The target is an IclR family transcriptional regulator from Alcaligenaceae, possibly a single domain of it.

Target sequence: MLHHNGPIRALLIVEALANSSEPLSLNELIHTTGIPKSSLIRHLHSLSQAEFIIRLPEQLGYTIGTRSLRLSANALHSTRFSRSARAILKKLVAKINESCNLTILAEDSVRYLVRVESDAPWSLQLYVQPNTPVPLHCTASGKLFLAHLALIEQKAYLHRLELKAFTKNSITDVSVLKTELETSKRQGFGIDNEEFVTGMAAIAVPIYDPKDSSKVLATVACHAVTARTSLSKLLSYRPVMAQAATEIATLLQS

Starting nanobody binder, numbered sequentially along the chain: QVQLQESGGGLVQPGGSLRLSCAASGRLDNVNSVSWFRQAPGKEREFVATAIVEIPMEFYADSVQGRFTVSRDNAKNTVYLQMNSLKPEDTAVYYCAIDRQLENGKAIVYWGQGTQVTVSS

Backbone model:
């Protein structure tokens, strides 16, 4: 059990509620957060009074409050990082005429943080709900994230991940995936060769931590319809994608 | 052994609508994605749309974005393509495709036989 001070405990409660599609009971919050019951009750009272969470009537539990929703909306719309990253991606998309994503690793999945669609008439269009978890083993970004994890952490992921066959090209054997991850790390980019969706390919380049180049904080990814853009053509975009990745990494420095 | 058969094609005027259906001959379980492709005479088969079953994500070629919608009815074991605001350049044979995970852990793509869509005045 990690010892957290009051501010961190309050944030853990808000995070638990934000990550749930359903209200959580007191018991569920004890289980999820590991906060002792008496302390948890005090935090819940304070957070409710400040409107970060809502206590539902009739012991129906707790859910995210309007103040937390407003904070999240403001963070999504107006963070200096997201606006600057979007501007960098817009320049990239203008050069290659393919839609691009900024992705992160969260909760055993790839998550899209920023997406810029191409205006080109043959570009790929993606409809996705916010915060949709995207698989790791069959996506260019996911394999790149896995490849750069510390070996102990990578082993833990490979042990627990379900390697579902999304297409006939999906890697479903752990030994084969380990080899693919080694290749991805060595070459410095990830490839999705119709492994997630038949008819689509993707590449991803890493955004390295400016303080530790062995860590990948995010990726810049590009998806294309293979009938219109070959994997070879996608791979030719790596230098400009890497330049965009470096520019985004600079935003992470103080 | 599963076989797919498309229906609902035909002749339609520009601006019209069609709804293509794709029925499977057997029960489809462990379906990962449902897709539509099309092929005009003398051209390569091209991607039209895909819906991923377990993940709320849909992909569309830009040429059909906003006009076509892919969907599935699990109860009827049927895949659909709703095509609105049809244009002459949409004229093609349309194929459904289903990516399915087999019990041996490998995936297979099932292809339909195709249905002709012709858009002309």
């Amino acid at each position: 059990m990690l010892h957290h001070n009051g501010p961190i405990r309050a944030l853990l409660i808000v995070e638990a509620l934000a990550n749930s599609s359903e209200p959580l009971s007191l018991n569920e919050l004890i289980h999820t957060t590991g906060i002792p019951k008496s302390s948890l009750i005090r935090h819940l009272h304070s957070l409710s009074q400040a409107e970060f969470i809502i206590r539902l009537p009739e012991q129906l539990g707790y859910t995210i409050g309007t103040r937390s929703l407003r904070l999240s909306a403001n963070a999504l719309h107006s963070t200096r990082f997201s606006r600057s990253a979007r501007a960098i991606l817009k320049k990239l998309v203008a050069k290659i005429n393919e839609s691009c994503n900024l992705t992160i690793l969260a909760e055993d999945s790839v998550r899209y943080l920023v997406r810029v669609e191409s205006d080109a008439p043959w570009s790929l269009q993606l409809y996705v709900q916010p915060n949709t978890p995207v698989p790791l083993h069959c996506t260019a970004s996911g394999k790149l994230f896995l490849a750069h994890l510390a070996l102990i952490e990578q082993k833990a992921y490979l042990h627990r991940l379900e390697l579902k066959a999304f297409t006939k090209n999906s890697i479903t054997d752990v030994s084969v995936l380990k080899t693919e991850l080694e290749t991805s790390k060595r070459q410095g980019f990830g490839i999705d060769n119709e492994e997630f969706v038949t008819g689509m390919a993707a590449i991803a380049v890493p955004i390295y931590d400016p303080k530790d180049s062995s860590k990948v904080l995010a990726t810049v990814a590009c998806h294309a319809v293979t009938a219109r853009t070959s994997l070879s053509k996608l791979l030719s975009y790596r230098p400009v994608m890497a330049q965009a990745a470096t520019e985004i990494a600079t935003l992470l420095q103080s | 052994q599963v076989q797919l058969q498309e229906s609902g094609g035909g002749l339609v005027q520009p601006g019209g609508s069609l709804r293509l259906s794709c029925a499977a001959s057997g029960r489809l379980d462990n379906v990962n994605s449902v897709s539509w492709f099309r092929q005009a005479p003398g051209k390569e088969r091209e991607f039209v749309a895909t819906a991923i079953v377990e993940i709320p994500m849909e992909f569309y070629a830009d040429s059909v974005q906003g006009r076509f919608t892919v969907s599935r009815d699990n109860a009827k074991n049927t895949v659909y393509l709703q095509m609105n605001s049809l244009k002459p350049e949409d004229t093609a044979v349309y194929y459904c495709a289903i990516d399915r995970q087999l019990e041996n852990g490998k995936a297979i793509v099932y292809w339909g036989q195709g249905t002709q869509v012709t858009v002309s005045s």

All structures and binding effects here are computed rather than measured, and they may be mistaken.

## Round 1

Problem: Would mutating the binder's threonine 50 to tyrosine and glycine 105 to threonine tighten or loosen its predicted grip?

Solution: Loosen it greatly, so the starting design remains the baseline. Originally, Thr50 in CDR2 rests against the target's Val197, and Gly105 in CDR3 grazes its Ala165 and Thr172. The variant cannot be placed reliably on the target. Tyrosine may be too bulky here, but either mutation could be responsible.

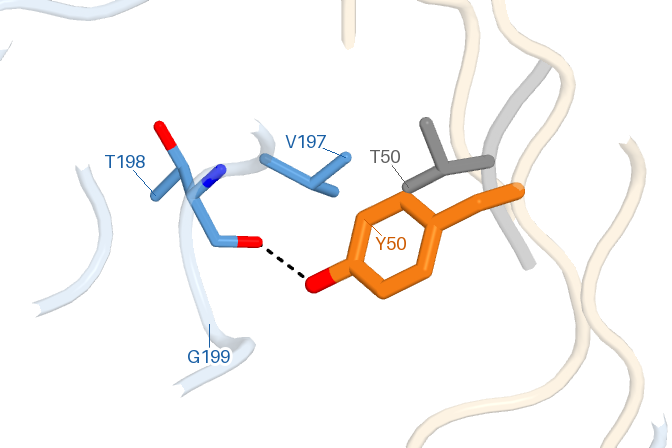
Threonine 50 to tyrosine near target Val197, Thr198 and Gly199, with the old side chain gray, the new one orange and target residues blue. Here and below, any dashes link polar atoms that lie close in one sampled model; the text counts only contacts that most of the models share.

## Round 2

Problem: Is a variant with asparagine 32 to valine and glutamate 58 to valine worth pursuing?

Solution: Not for binding, which is predicted to stay about level; the baseline stands. In CDR1, Asn32 hydrogen-bonds to the target's Lys164 and Ala165 backbone, whereas valine keeps only the contact with target Phe166. Position 58 retains its backbone hydrogen bond to target Tyr127. New contacts from binder Asp62 and Ser63 may offset the losses.

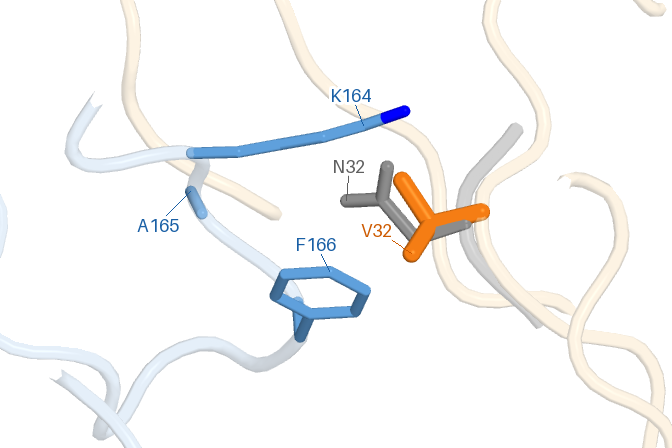
Asparagine 32 to valine beside target Lys164, Ala165 and Phe166.

## Round 3

Problem: After isoleucine 55 to phenylalanine and glutamate 58 to histidine, is the binder expected to attach better?

Solution: No, about as before, and neither mutation is kept. In CDR2, Ile55 nestles against the target's Pro135, Phe166 and Phe196. Phenylalanine gives up Phe196 but reaches Thr132 and Pro133, apparently an even trade. His58 preserves the backbone bond to target Tyr127.

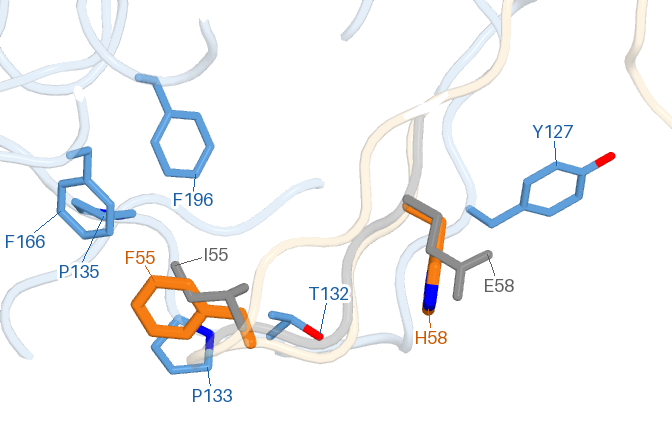
Isoleucine 55 to phenylalanine and glutamate 58 to histidine, with target Tyr127, Thr132, Pro133, Pro135, Phe166 and Phe196.

## Round 4

Problem: Are asparagine 32 to threonine and aspartate 99 to asparagine bad news for binding?

Solution: No, they are predicted to be good news, and this variant becomes the baseline. Thr32 gives up the hydrogen bond to target Lys164 but bonds to the backbone of Phe166 as well as Ala165. In CDR3, Asn99 exchanges aspartate's contacts with target Thr167 and Thr198 for one with Phe166, which binder Ile52 now also meets. A closer fit around this target loop may explain the gain, though neither mutation can claim it alone.

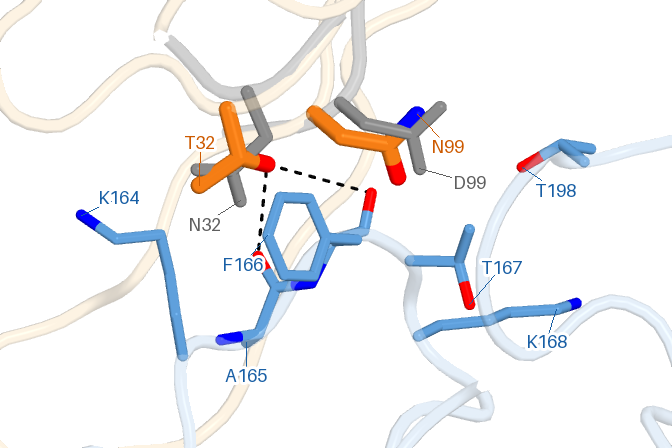
Asparagine 32 to threonine and aspartate 99 to asparagine, with target Lys164 through Lys168 and Thr198.

## Round 5

Problem: Up, down or flat: where does predicted binding go after glutamate 54 to lysine?

Solution: Sharply down, so glutamate stays. Glu54 in CDR2 forms a salt bridge with the target's Lys164, which the new lysine only brushes. The likely cause is that an attraction between opposite charges gives way to repulsion between positive ones.

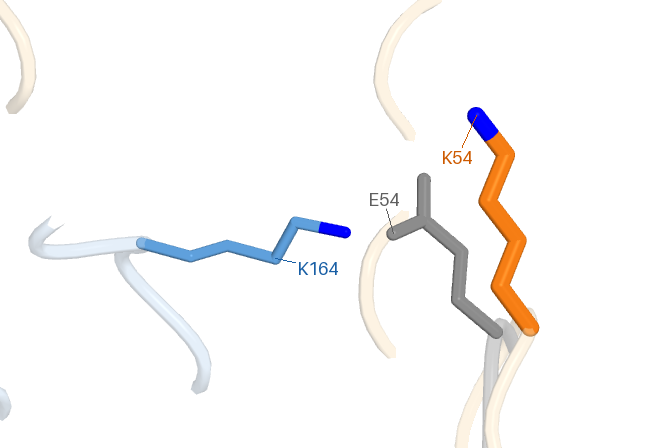
Glutamate 54 to lysine next to target Lys164.

## Round 6

Problem: Is combining threonine 50 to aspartate with isoleucine 52 to leucine a gain or a loss?

Solution: Seemingly a large loss in predicted binding, and the pair is dropped. Baseline Thr50 contacts the target's Val197, while Ile52 lies against its Phe166 and Phe196. No dependable binding arrangement emerges for the variant. A charge beside this greasy patch could be costly, as could leucine's different branching.

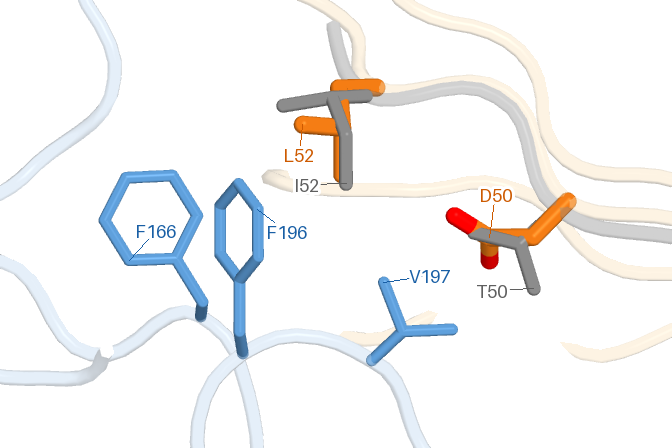
Threonine 50 to aspartate and isoleucine 52 to leucine near target Phe166, Phe196 and Val197.

## Round 7

Problem: Would glutamate 58 to arginine tighten or loosen the modelled grip?

Solution: Neither, most likely, so the baseline holds. Arg58 makes the same backbone hydrogen bond with the target's Tyr127. Even a charge reversal is tolerated, which suggests that this position works through its main chain.

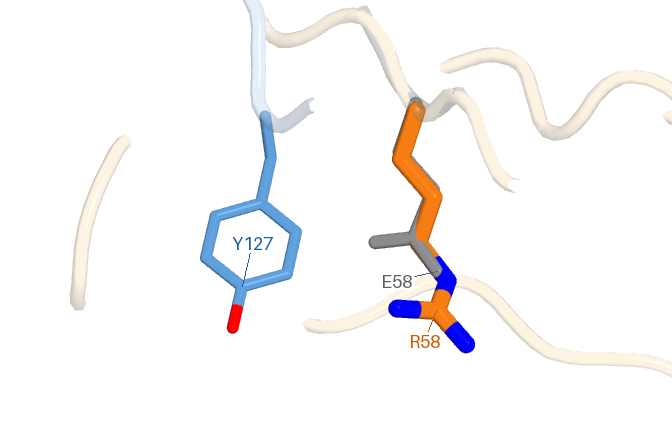
Glutamate 58 to arginine alongside target Tyr127.

## Round 8

Problem: Is the glycine 105 to asparagine variant worth pursuing?

Solution: Yes, it is predicted to bind better and becomes the baseline. Where glycine only skims the target, Asn105 settles against target Thr172 and hydrogen-bonds to it through the binder's backbone. Binder Asn99 and Gln101 also gain hydrogen bonds, to target Thr198 and the Ala165 backbone respectively. Better seating of CDR3 appears to outweigh losses elsewhere, including binder Thr32's bond to Ala165.

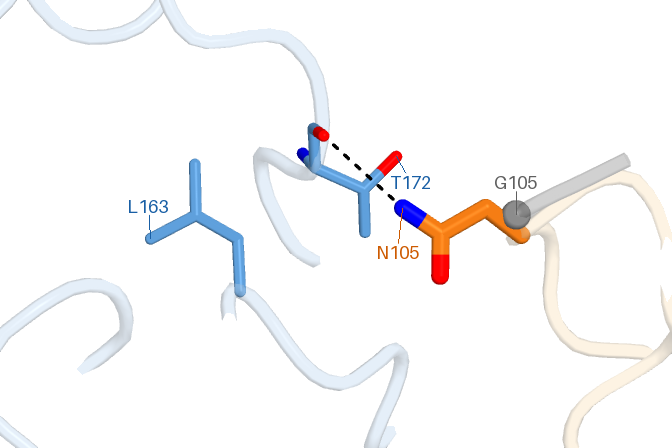
Glycine 105 to asparagine with target Leu163 and Thr172.

## Round 9

Problem: After asparagine 99 to glycine and asparagine 104 to serine, does the binder attach better in the prediction?

Solution: No, it attaches less well, and both asparagines stay. Glycine lacks a side chain and loses Asn99's hydrogen bond to the target's Thr198. Position 104 makes no lasting target contact in either form, so position 99 is the likelier cause.

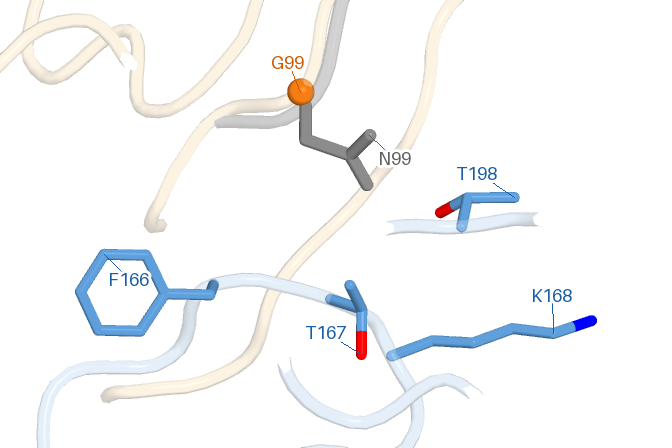
Asparagine 99 to glycine near target Phe166, Thr167, Lys168 and Thr198.

## Round 10

Problem: Do aspartate 29 to serine and valine 109 to leucine spell bad news for binding?

Solution: No, the prediction improves, and both join the baseline. Position 29 in CDR1 has no stable target contact before or after. In CDR3, Leu109 just reaches the target's Thr198, which valine does not, and binder Asn99 gains contact with target Phe166 and Thr167. The loops may sit better, but these modest changes do not reveal which mutation helps.

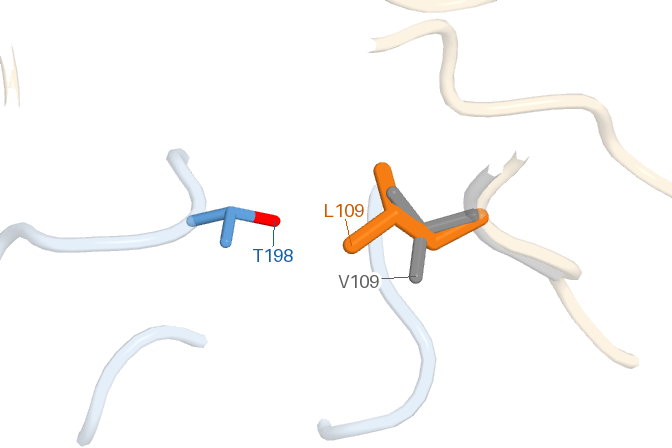
Valine 109 to leucine near target Thr198.

## Round 11

Problem: Does predicted binding go up, down or stay flat after threonine 32 to glutamine and serine 33 to isoleucine?

Solution: Far down, leaving the baseline in place. Thr32 fits against the target's Lys164 and Phe166 and bonds to the latter's backbone, while Ser33 lightly touches Phe166. The variant's position on the target is uncertain. Enlarging both CDR1 residues may crowd this loop.

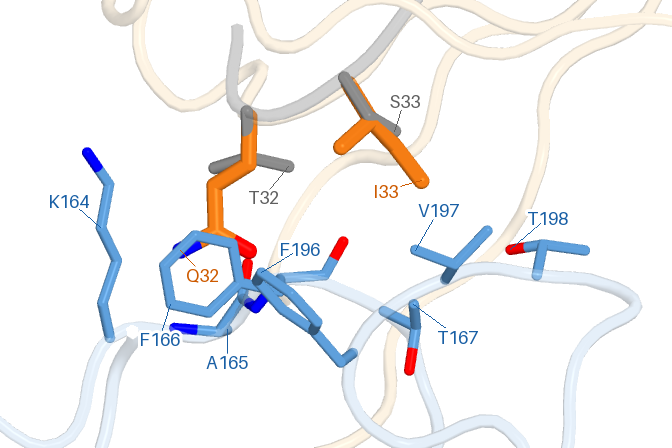
Threonine 32 to glutamine and serine 33 to isoleucine, overlaid on the baseline's pose, with target Lys164 through Thr167 and Phe196 through Thr198.

## Round 12

Problem: Do methionine 57 to proline and asparagine 99 to serine add up to a gain or a loss?

Solution: Apparently a heavy loss in predicted binding, so neither is kept. Met57 in CDR2 sits among the target's Tyr112, Leu126, Val128, Val134 and Phe196, and Asn99 bonds to its Thr198. The variant yields no trustworthy complex. Proline probably cannot fill that hydrophobic pocket and may distort the adjoining backbone, while the shorter serine could add to the damage.

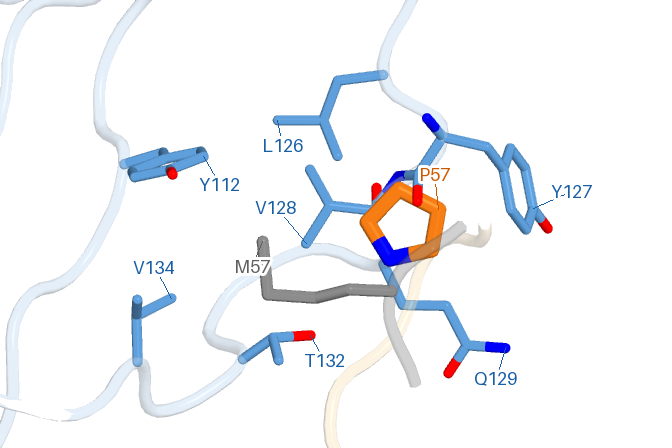
Methionine 57 to proline, overlaid on the baseline's pose, with target Tyr112, Leu126 through Gln129, Thr132 and Val134.

## Round 13

Problem: Would glutamate 54 to methionine with phenylalanine 59 to isoleucine tighten or loosen the grip?

Solution: Loosen it, by prediction, and the baseline stays. Uncharged Met54 cannot form the salt bridge to the target's Lys164. In CDR2, Ile59 retains phenylalanine's contacts with target Leu124, Leu126, Val197 and Met200 but misses Phe196, and binder Met57 loses target Val134. The missing bridge fits round 5, though thinner hydrophobic packing may contribute.

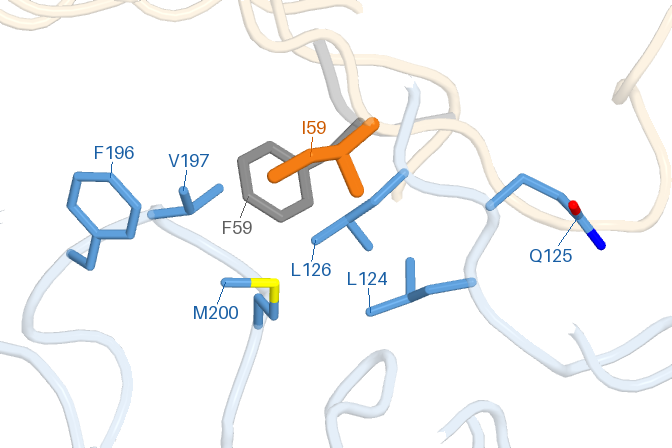
Phenylalanine 59 to isoleucine among target Leu124, Gln125, Leu126, Phe196, Val197 and Met200.

## Round 14

Problem: Is a variant with isoleucine 55 to valine and proline 56 to glutamate worth pursuing?

Solution: No, it is expected to bind worse and is set aside. The shorter Val55 keeps the target's Pro135 but loses Phe166 and Phe196. Pro56 leans on target Thr132, whereas glutamate only skirts that area. The salt bridge from binder Glu46 to target Arg228 also disappears. Any of these losses could matter.

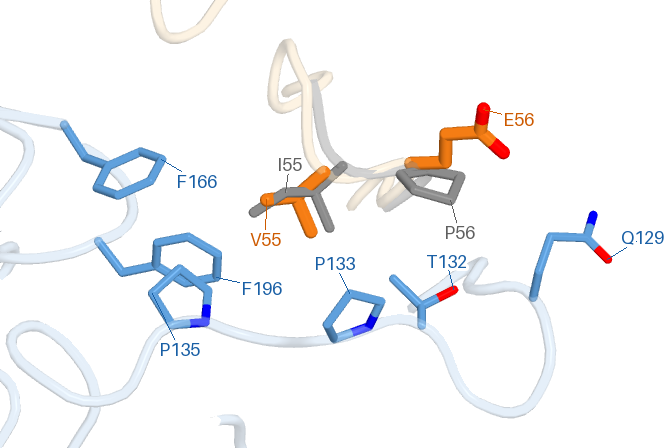
Isoleucine 55 to valine and proline 56 to glutamate, with target Gln129, Thr132, Pro133, Pro135, Phe166 and Phe196.

## Round 15

Problem: After isoleucine 108 to alanine, is the binder predicted to attach better?

Solution: No, much as before, so isoleucine stays. Neither residue at this CDR3 position holds a contact with the target, which probably explains why trimming it matters little.

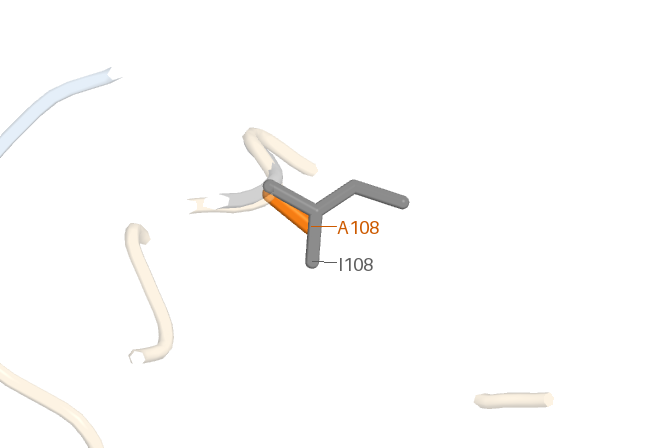
Isoleucine 108 to alanine, with no target residue close enough to show.

## The best design

The round 10 design is the best overall, with far better predicted binding than the start and a confidently modelled interface. It carries aspartate 29 to serine, asparagine 32 to threonine, aspartate 99 to asparagine, glycine 105 to asparagine and valine 109 to leucine.

Final sequence: QVQLQESGGGLVQPGGSLRLSCAASGRLSNVTSVSWFRQAPGKEREFVATAIVEIPMEFYADSVQGRFTVSRDNAKNTVYLQMNSLKPEDTAVYYCAINRQLENNKAILYWGQGTQVTVSS

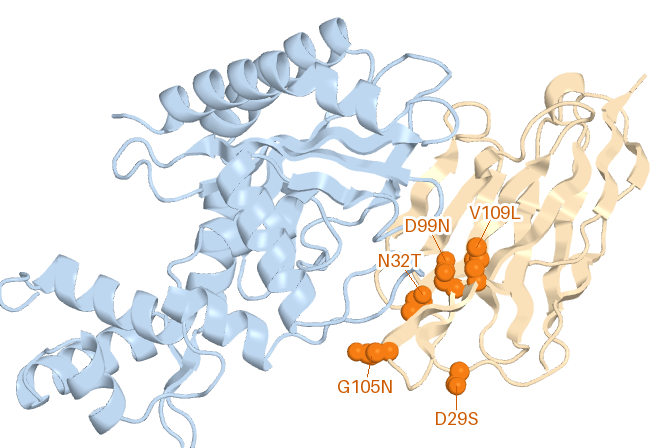
The final complex, with the target pale blue, the binder pale orange and side chains that differ from the start as orange spheres.

## What this target wants

The predictions favor a hydrophobic CDR2 face. Binder Ile52 and Ile55 cover target Phe166 and Phe196, Met57 fills the pocket around target Leu126 and Val134, and Phe59 lies against target Leu124, Val197 and Met200. Backbone bonds from binder positions 58, 60 and 62 hold the target stretch from Ser123 to Tyr127, and position 58 tolerates varied side chains.

They also favor a negative charge at binder position 54, facing target Lys164, and the best design retains the bridge from binder Glu46 to target Arg228. Compact, neutral polar residues suit the remaining loop contacts: binder Thr32 beside target Phe166, Asn99 beside target Thr198 and Asn105 beside target Thr172.

The clearest thing to avoid is lysine at binder position 54. Paired mutations also caution, less directly, against bulk or charge at 50, enlarging 32 and 33 together, proline at 57, and smaller side chains at 55, 59 or 99.